Mutating a minibinder against a bacterial thioesterase domain

A leucine projects from a loop of the target, a thioesterase domain-containing protein from Gammaproteobacteria, just past the end of an exposed β-strand. The starting 89-residue minibinder paired its first strand with that edge and enclosed the leucine between this strand and its third helix, while its second helix met a neighboring patch. All structures and effects reported here came from a structural model, and although plausible, they have not been checked by experiment.

Target sequence: MNKLLSTDPIDAVSGTGPEVEAALPPVAFGDSPYARFLGIEQEAVDGALLYRMTFREQHIGNPLIKTFHGGIIASFAEVVAARHLQATGVLDDPSACTSMTFDYLRPAFAGSLRAEPEVVRAGRRFVVVEVNVFLEKSLVSRGRFIYRRPSIGN

Starting binder sequence: HSGFKEYLLTRAKVRRDYEKDTVTIVLTAKSEDGEVEIPPFTISKSEADSSLLELFKILEKAFEENGFKLSNKSIDSVYNLKKLFKELD

Backbone model:
């Protein structure tokens, strides 16, 4: 029973100094309204991040066969690329995406998309991220994103 | 070992120590089994400012050392924990 309640207050263990207390509500991808609109989720597993987007009505591309709109899939991959750079510390501010290539390989039927990002190059001036998008085991899309690193001084 | 006893972060209390350049953290989390409070633990300011993944690993270790499994979904709450650290700068 005692494992459910710890009674060691912070003041009893540490010295003096400013303190804050707050709820920690979940905020997927930080405070990104676009990621929230898309419904993108992340999860940490064994030192890696997993990214998913489950079909919603605003994602619809072809209403007859219920597929994700191609622009929505590309947006998912772009958000994942940027978040992955931030979350892993490879690039703290991925605001300067200078190039994007995106391939639509198979129909993305309604379901749960999974994105697998990989940093394929992290140079002094540029970072390159590749994102593979799956529906179950099927590779439905692939993106490649190039980010410019901020210049120091000039 | 049971995957049903995973804890979601719900609340934190954080105290800054400028002399030692540390933060001391008390975490509250919940599962289907109820709510727990992780005893206070102290990390350096540099650890508090680490990447989202590195900070999550630190929290995961703190839970494991106390016999609890931190849910992988709790990474969504770590962003707000980092904001609390920044309030104490």
């Amino acid at each position: 029973m005692n494992k459910l309640l710890s009674t060691d207050p912070i003041d009893a263990v540490s010295g003096t100094g400013p303190e804050v207390e707050a709820a920690l509500p979940p905020v997927a991808f930080g405070d990104s309204p676009y990621a929230r609109f898309l419904g993108i989720e992340q999860e940490a597993v064994d030192g890696a991040l997993l990214y998913r987007m489950t079909f919603r009505e605003q994602h619809i591309g072809n209403p007859l066969i219920k597929t994700f709109h191609g622009g929505i899939i590309a947006s998912f991959a772009e958000v994942v690329a940027a978040r992955h750079l931030q979350a892993t510390g490879v690039l703290d501010d991925p605001s300067a995406c200078t190039s994007m290539t995106f391939d639509y390989l198979r129909p993305a039927f309604a379901g749960s998309l999974r994105a697998e990002p990989e940093v394929v190059r992290a140079g002094r001036r540029f970072v390159v991220v590749e994102v593979n998008v799956f529906l179950e085991k099927s590779l439905v899309s692939r993106g490649r994103f190039i980010y410019r690193r901020p210049s120091i001084g000039n | 070992h049971s995957g049903f006893k995973e804890y979601l972060l719900t609340r934190a209390k954080v105290r800054r120590d400028y002399e030692k350049d540390t933060v001391t953290i008390v975490l509250t989390a919940k599962s289907e089994d109820g709510e727990v409070e992780i005893p206070p633990f102290t990390i350096s300011k540099s650890e508090a400012d680490s990447s989202l993944l590195e900070l999550f690993k630190i929290l995961e270790k703190a839970f494991e050392e106390n016999g609890f499994k931190l849910s992988n979904k709790s990474i969504d709450s770590v962003y707000n924990l980092k904001k609390l650290f920044k309030e104490l700068d």

Each design was compared with the working design, the best found so far, and its mutations were carried forward only if it ranked higher.

Phe68Lys left predicted binding unchanged. Neither the aromatic ring nor the lysine made lasting contact with the target from this binder loop.

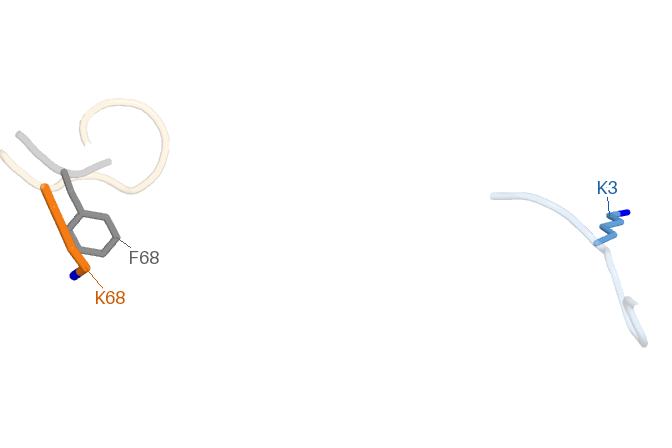
Phe68Lys near target Lys3, with the old side chain in gray, the new one in orange and the target in blue. Only one of the repeated predictions is pictured each time, with dashes for its possible hydrogen bonds; the text goes by what most predictions agree on, which may be fewer bonds.

Pro40Asp was neutral in the calculation. The loop proline had rested against target Val13, and aspartate gave up that contact. Elsewhere, binder Tyr18 gained a backbone hydrogen bond while binder Arg16 lost one, so gains and losses may have balanced.

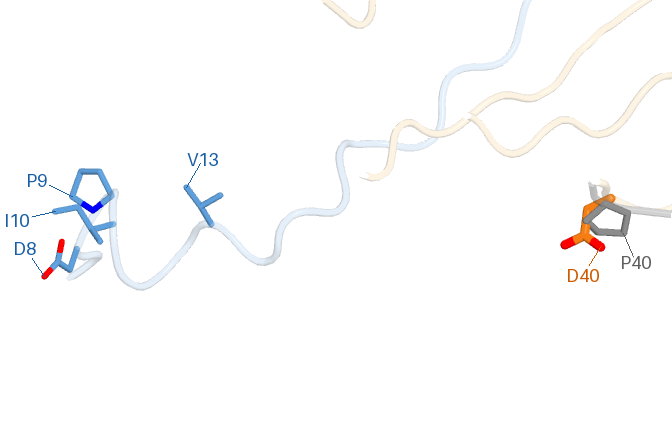
Pro40Asp with target Asp8, Pro9, Ile10 and Val13.

The Thr24Ala design ranked level with the working design. This threonine, in the binder's second strand, had only grazed target Ser14, so shortening it removed little.

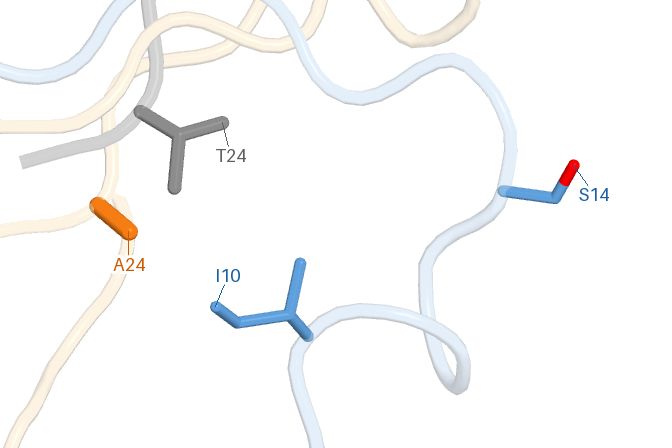
Thr24Ala beside target Ile10 and Ser14.

Glu35Val was not expected to alter affinity. Charged or nonpolar, this third-strand position stayed clear of the target.

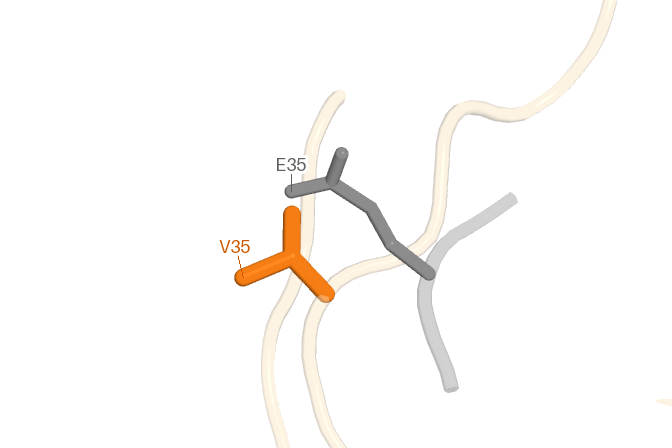
Glu35Val, with no target residue close enough to draw.

Leu9Gly/Pro39Val/Leu53Lys was predicted to weaken binding greatly. Binder Leu9, in the first strand, had touched the target's projecting leucine, Leu24. Binder Leu53, in the second helix, had lain against target Gly47 and Leu49, whereas loop residue Pro39 had no stable partner. The mutant could not be placed reliably on the target. Loss of nonpolar contact was a likely cause, but no single mutation could be blamed.

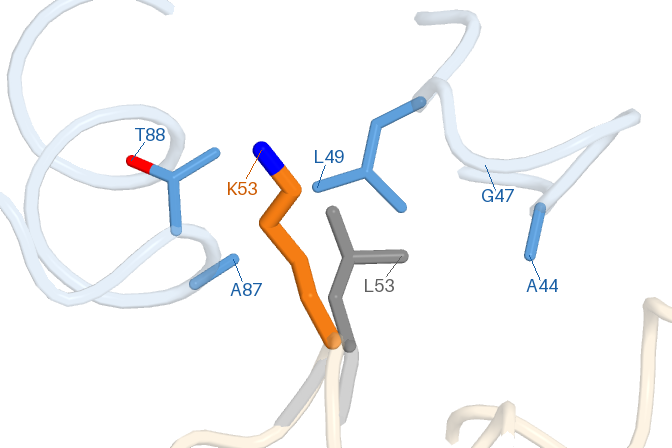
Leu53Lys, overlaid on the earlier pose, near target Gly47, Leu49 and Ala87.

Pro39Asp/Leu53Phe/Asp76Leu ranked lower, and its binding arrangement was also uncertain. Binder Asp76, in the third helix, had adjoined target Pro26 and Val27. Leucine may have suited that spot poorly, or phenylalanine may have crowded the space around binder position 53, but the effects could not be separated.

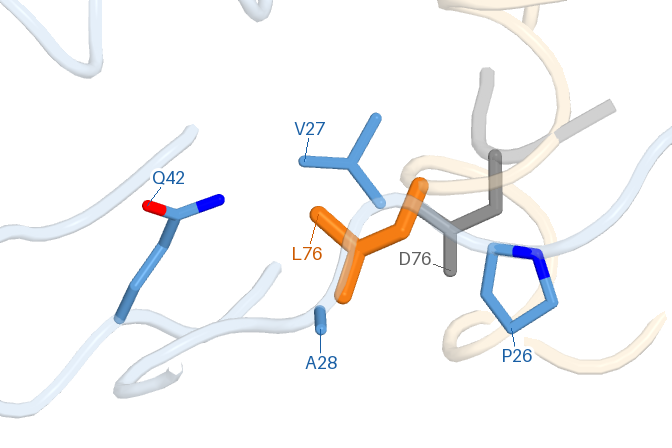
Asp76Leu with target Pro26, Val27, Ala28 and Gln42.

Asn80Ala made no appreciable difference to computed affinity. From the third helix, asparagine had touched target Leu24 and hydrogen-bonded to the backbone of Pro25. Alanine kept only the leucine contact, suggesting that the hydrogen bond was worth little.

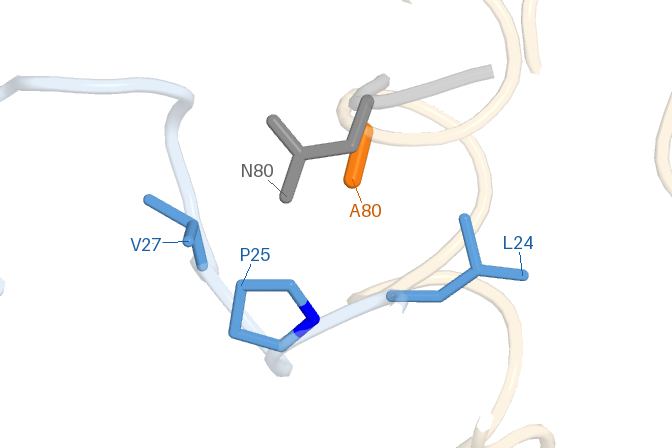
Asn80Ala beside target Leu24, Pro25 and Val27.

Asn80Leu was predicted to strengthen binding, and it entered the working design. The new leucine lay against both Leu24 and Pro25 of the target, probably burying nonpolar surface that alanine was too short to cover. Binder Leu53 and Ile75 also gained contacts with target Ala87 and Leu49, respectively, although binder Asp76 lost a backbone hydrogen bond to target Val27.

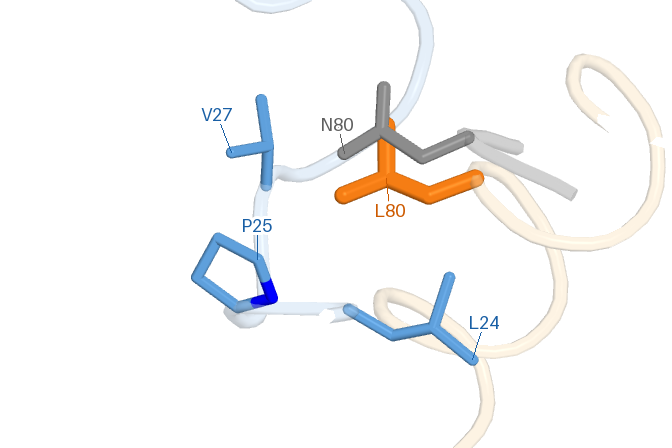
Asn80Leu beside target Leu24, Pro25 and Val27.

The calculation disfavored Asp76Glu. In the working design, aspartate fitted against target Pro26, Val27 and Ala28 and hydrogen-bonded to Gln42. Glutamate preserved the charge but lost the Pro26 contact and the hydrogen bond, which implied that the longer side chain fitted less well.

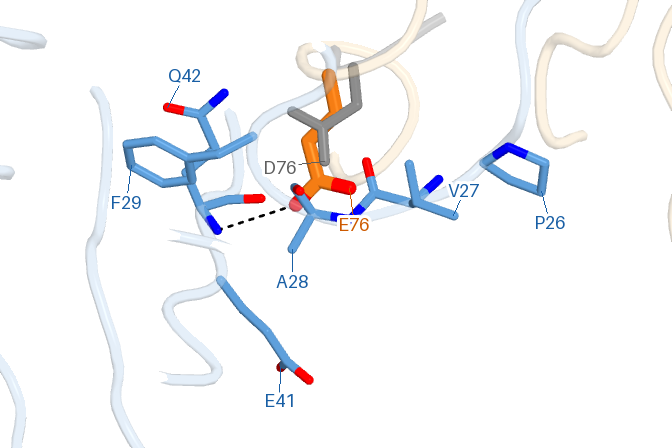
Asp76Glu among target Pro26, Val27, Ala28 and Gln42.

With Arg11Val, predicted affinity held steady. The first-strand arginine had formed a salt bridge with target Glu21 and touched Ala22 and Ala23. Valine merely touched Glu21, but its β-branched side chain suits strands and may have compensated.

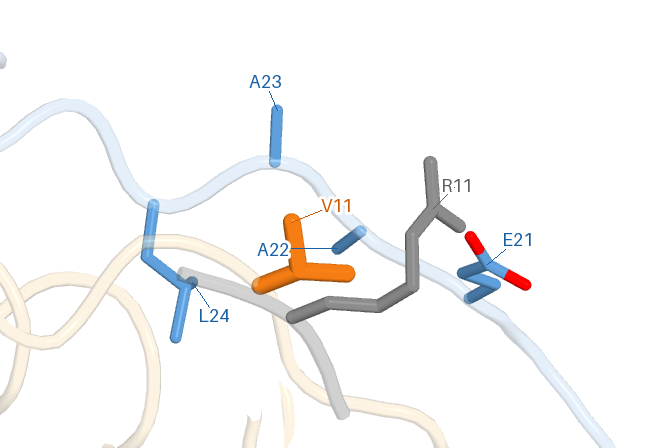
Arg11Val opposite target Glu21, Ala22, Ala23 and Leu24.

Arg15Lys ranked neither higher nor lower. Farther along the same strand, a salt bridge to target Glu19 gave way to a hydrogen bond with the backbone of target Gly17, apparently an even exchange.

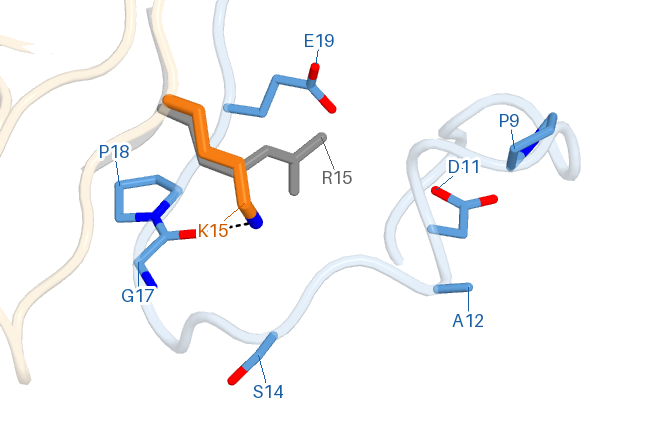
Arg15Lys near target Gly17, Pro18 and Glu19.

Arg11Asn was computed to be unfavorable. Asparagine replaced the salt bridge to target Glu21 with a hydrogen bond. Since valine had been tolerated, lost charge alone could not explain the result. Asparagine's low preference for β-strands was a likelier reason.

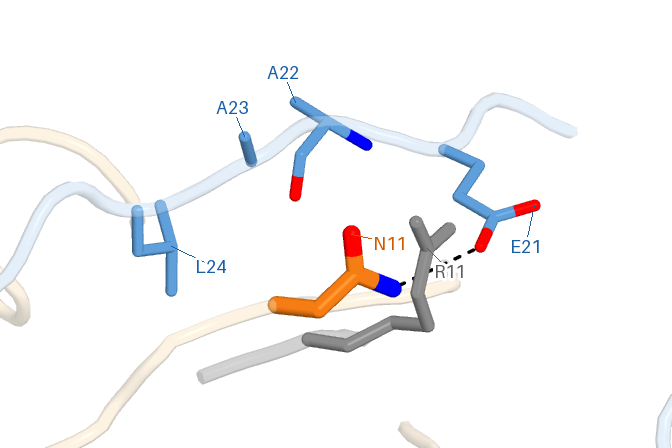
Arg11Asn opposite target Glu21, Ala22, Ala23 and Leu24.

Leu9Lys was expected to reduce affinity sharply. It put a charge where the binder had made nonpolar contact with target Leu24, and no dependable complex emerged. Burying lysine is costly, so this position probably needed a hydrophobic side chain, as the earlier design containing Leu9Gly had also suggested.

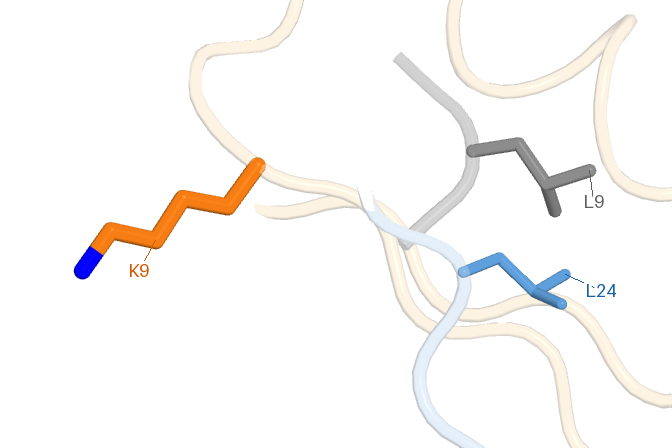
Leu9Lys, overlaid on the earlier pose, beside target Leu24.

The Leu80Lys design ranked lower. Lysine still reached target Leu24 but no longer covered Pro25. Of the residues tried at this position, only leucine lay snugly against both, supporting a preference for nonpolar bulk.

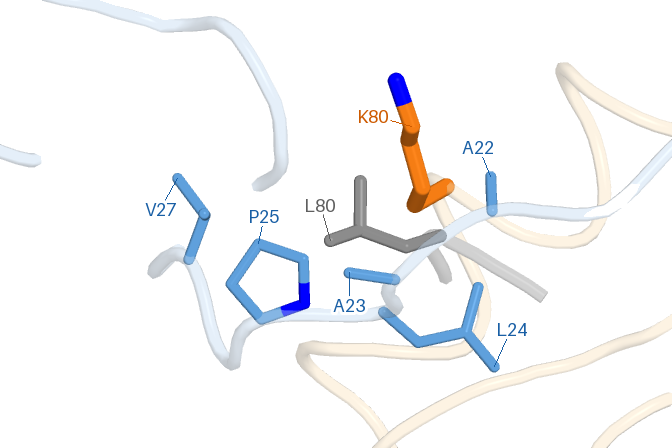
Leu80Lys with target Ala22, Leu24, Pro25 and Val27.

Lys13Tyr was favored by the calculation and was carried forward. In the first strand, lysine had lain across target Glu19 and Glu21 without forming a steady salt bridge. Tyrosine kept both contacts and added a hydrogen bond to Glu19. That bond, together with tyrosine's preference for strands, may have outweighed the lost positive charge.

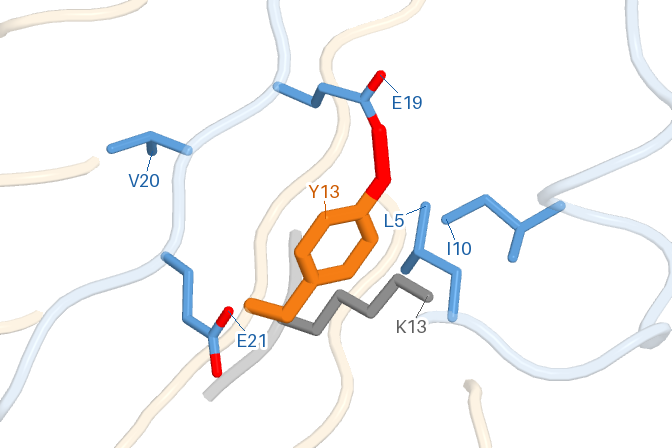
Lys13Tyr near target Ile10, Glu19, Val20 and Glu21.

Leu8Lys/Ser77Gln/Leu80Asn was computed to be strongly unfavorable. In the first strand, Lys8 lost the contact that leucine had made with target Pro26. In the third helix, Gln77 touched target Leu24 and Pro26 but lacked serine's hydrogen bond to the Leu24 backbone, while Asn80 traded nonpolar contacts for its original hydrogen bond. Reversing Asn80Leu probably contributed, although each mutation's share remained unknown.

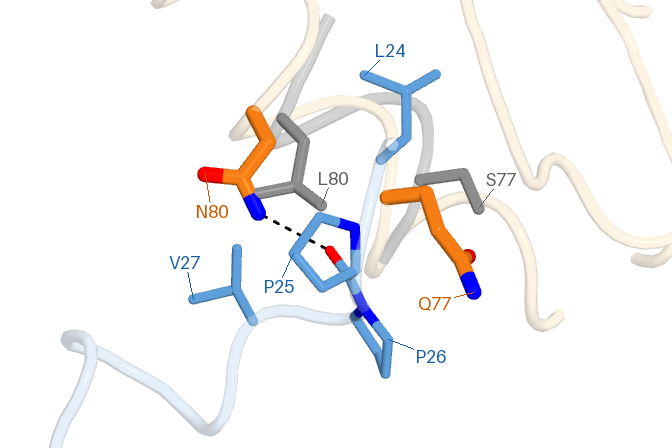
Ser77Gln/Leu80Asn along target Leu24, Pro25, Pro26 and Val27.

Glu37Asn/Phe56Tyr/Asn72Arg was expected to enhance affinity, and all three mutations joined the working design. Arg72, in the third helix, retained a backbone hydrogen bond with target Ala44 and formed a salt bridge with Glu43. Binder position 56, in the second helix, touched target Ala44 with either ring, and position 37, in the third strand, stayed outside the interface. The salt bridge was the most evident explanation, but Asn72Arg was never tested alone.

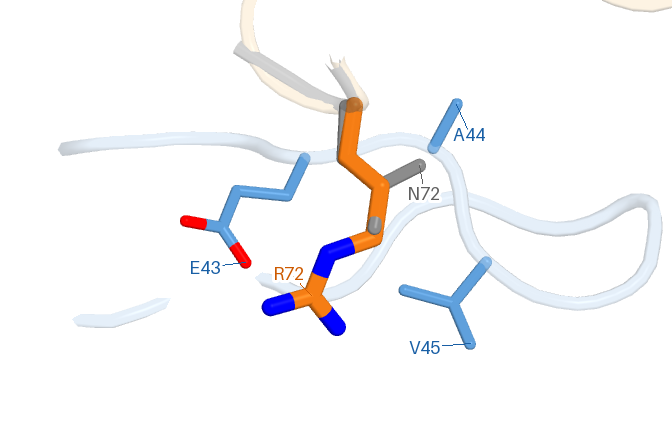
Asn72Arg beside target Glu43, Ala44 and Val45.

Arg16Leu had little effect on predicted binding and was not retained. Both residues touched target Gly17 and Pro18 and hydrogen-bonded to them through the main chain, which may explain why this first-strand side chain mattered little.

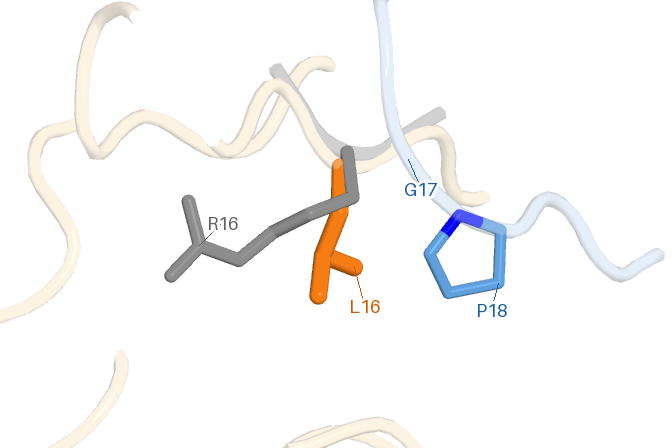
Arg16Leu beside target Gly17 and Pro18.

The best design overall carried Lys13Tyr/Glu37Asn/Phe56Tyr/Asn72Arg/Asn80Leu. It ranked far higher than the starting binder, and its interface was predicted with confidence.

Final binder sequence: HSGFKEYLLTRAYVRRDYEKDTVTIVLTAKSEDGEVNIPPFTISKSEADSSLLELYKILEKAFEENGFKLSRKSIDSVYLLKKLFKELD

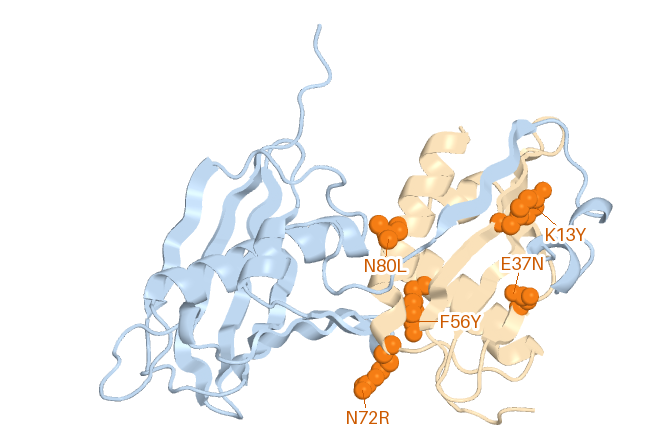
The final complex, with the target in pale blue, the binder in pale orange and the mutated side chains as orange spheres.

Taken together, the predictions favored a binder that paired its backbone with the target from Gly17 to Leu24 and surrounded Leu24 with nonpolar side chains, notably leucines at binder positions 9 and 80. Opposite target Glu19 and Glu21, they preferred tyrosine to lysine at binder position 13, and accepted arginine or valine at 11 and either arginine or lysine at 15. In the binder's helices, they favored the short Asp76 near target Gln42. Support for Leu53 against target Leu49, Arg72 opposite target Glu43, and Leu8 and Ser77 beside the target's leucine loop came only from combined mutations. The changes to avoid, by these calculations, were lysine at binder positions 9 and 80, asparagine at 11 in the pairing strand, and a longer acidic side chain at 76.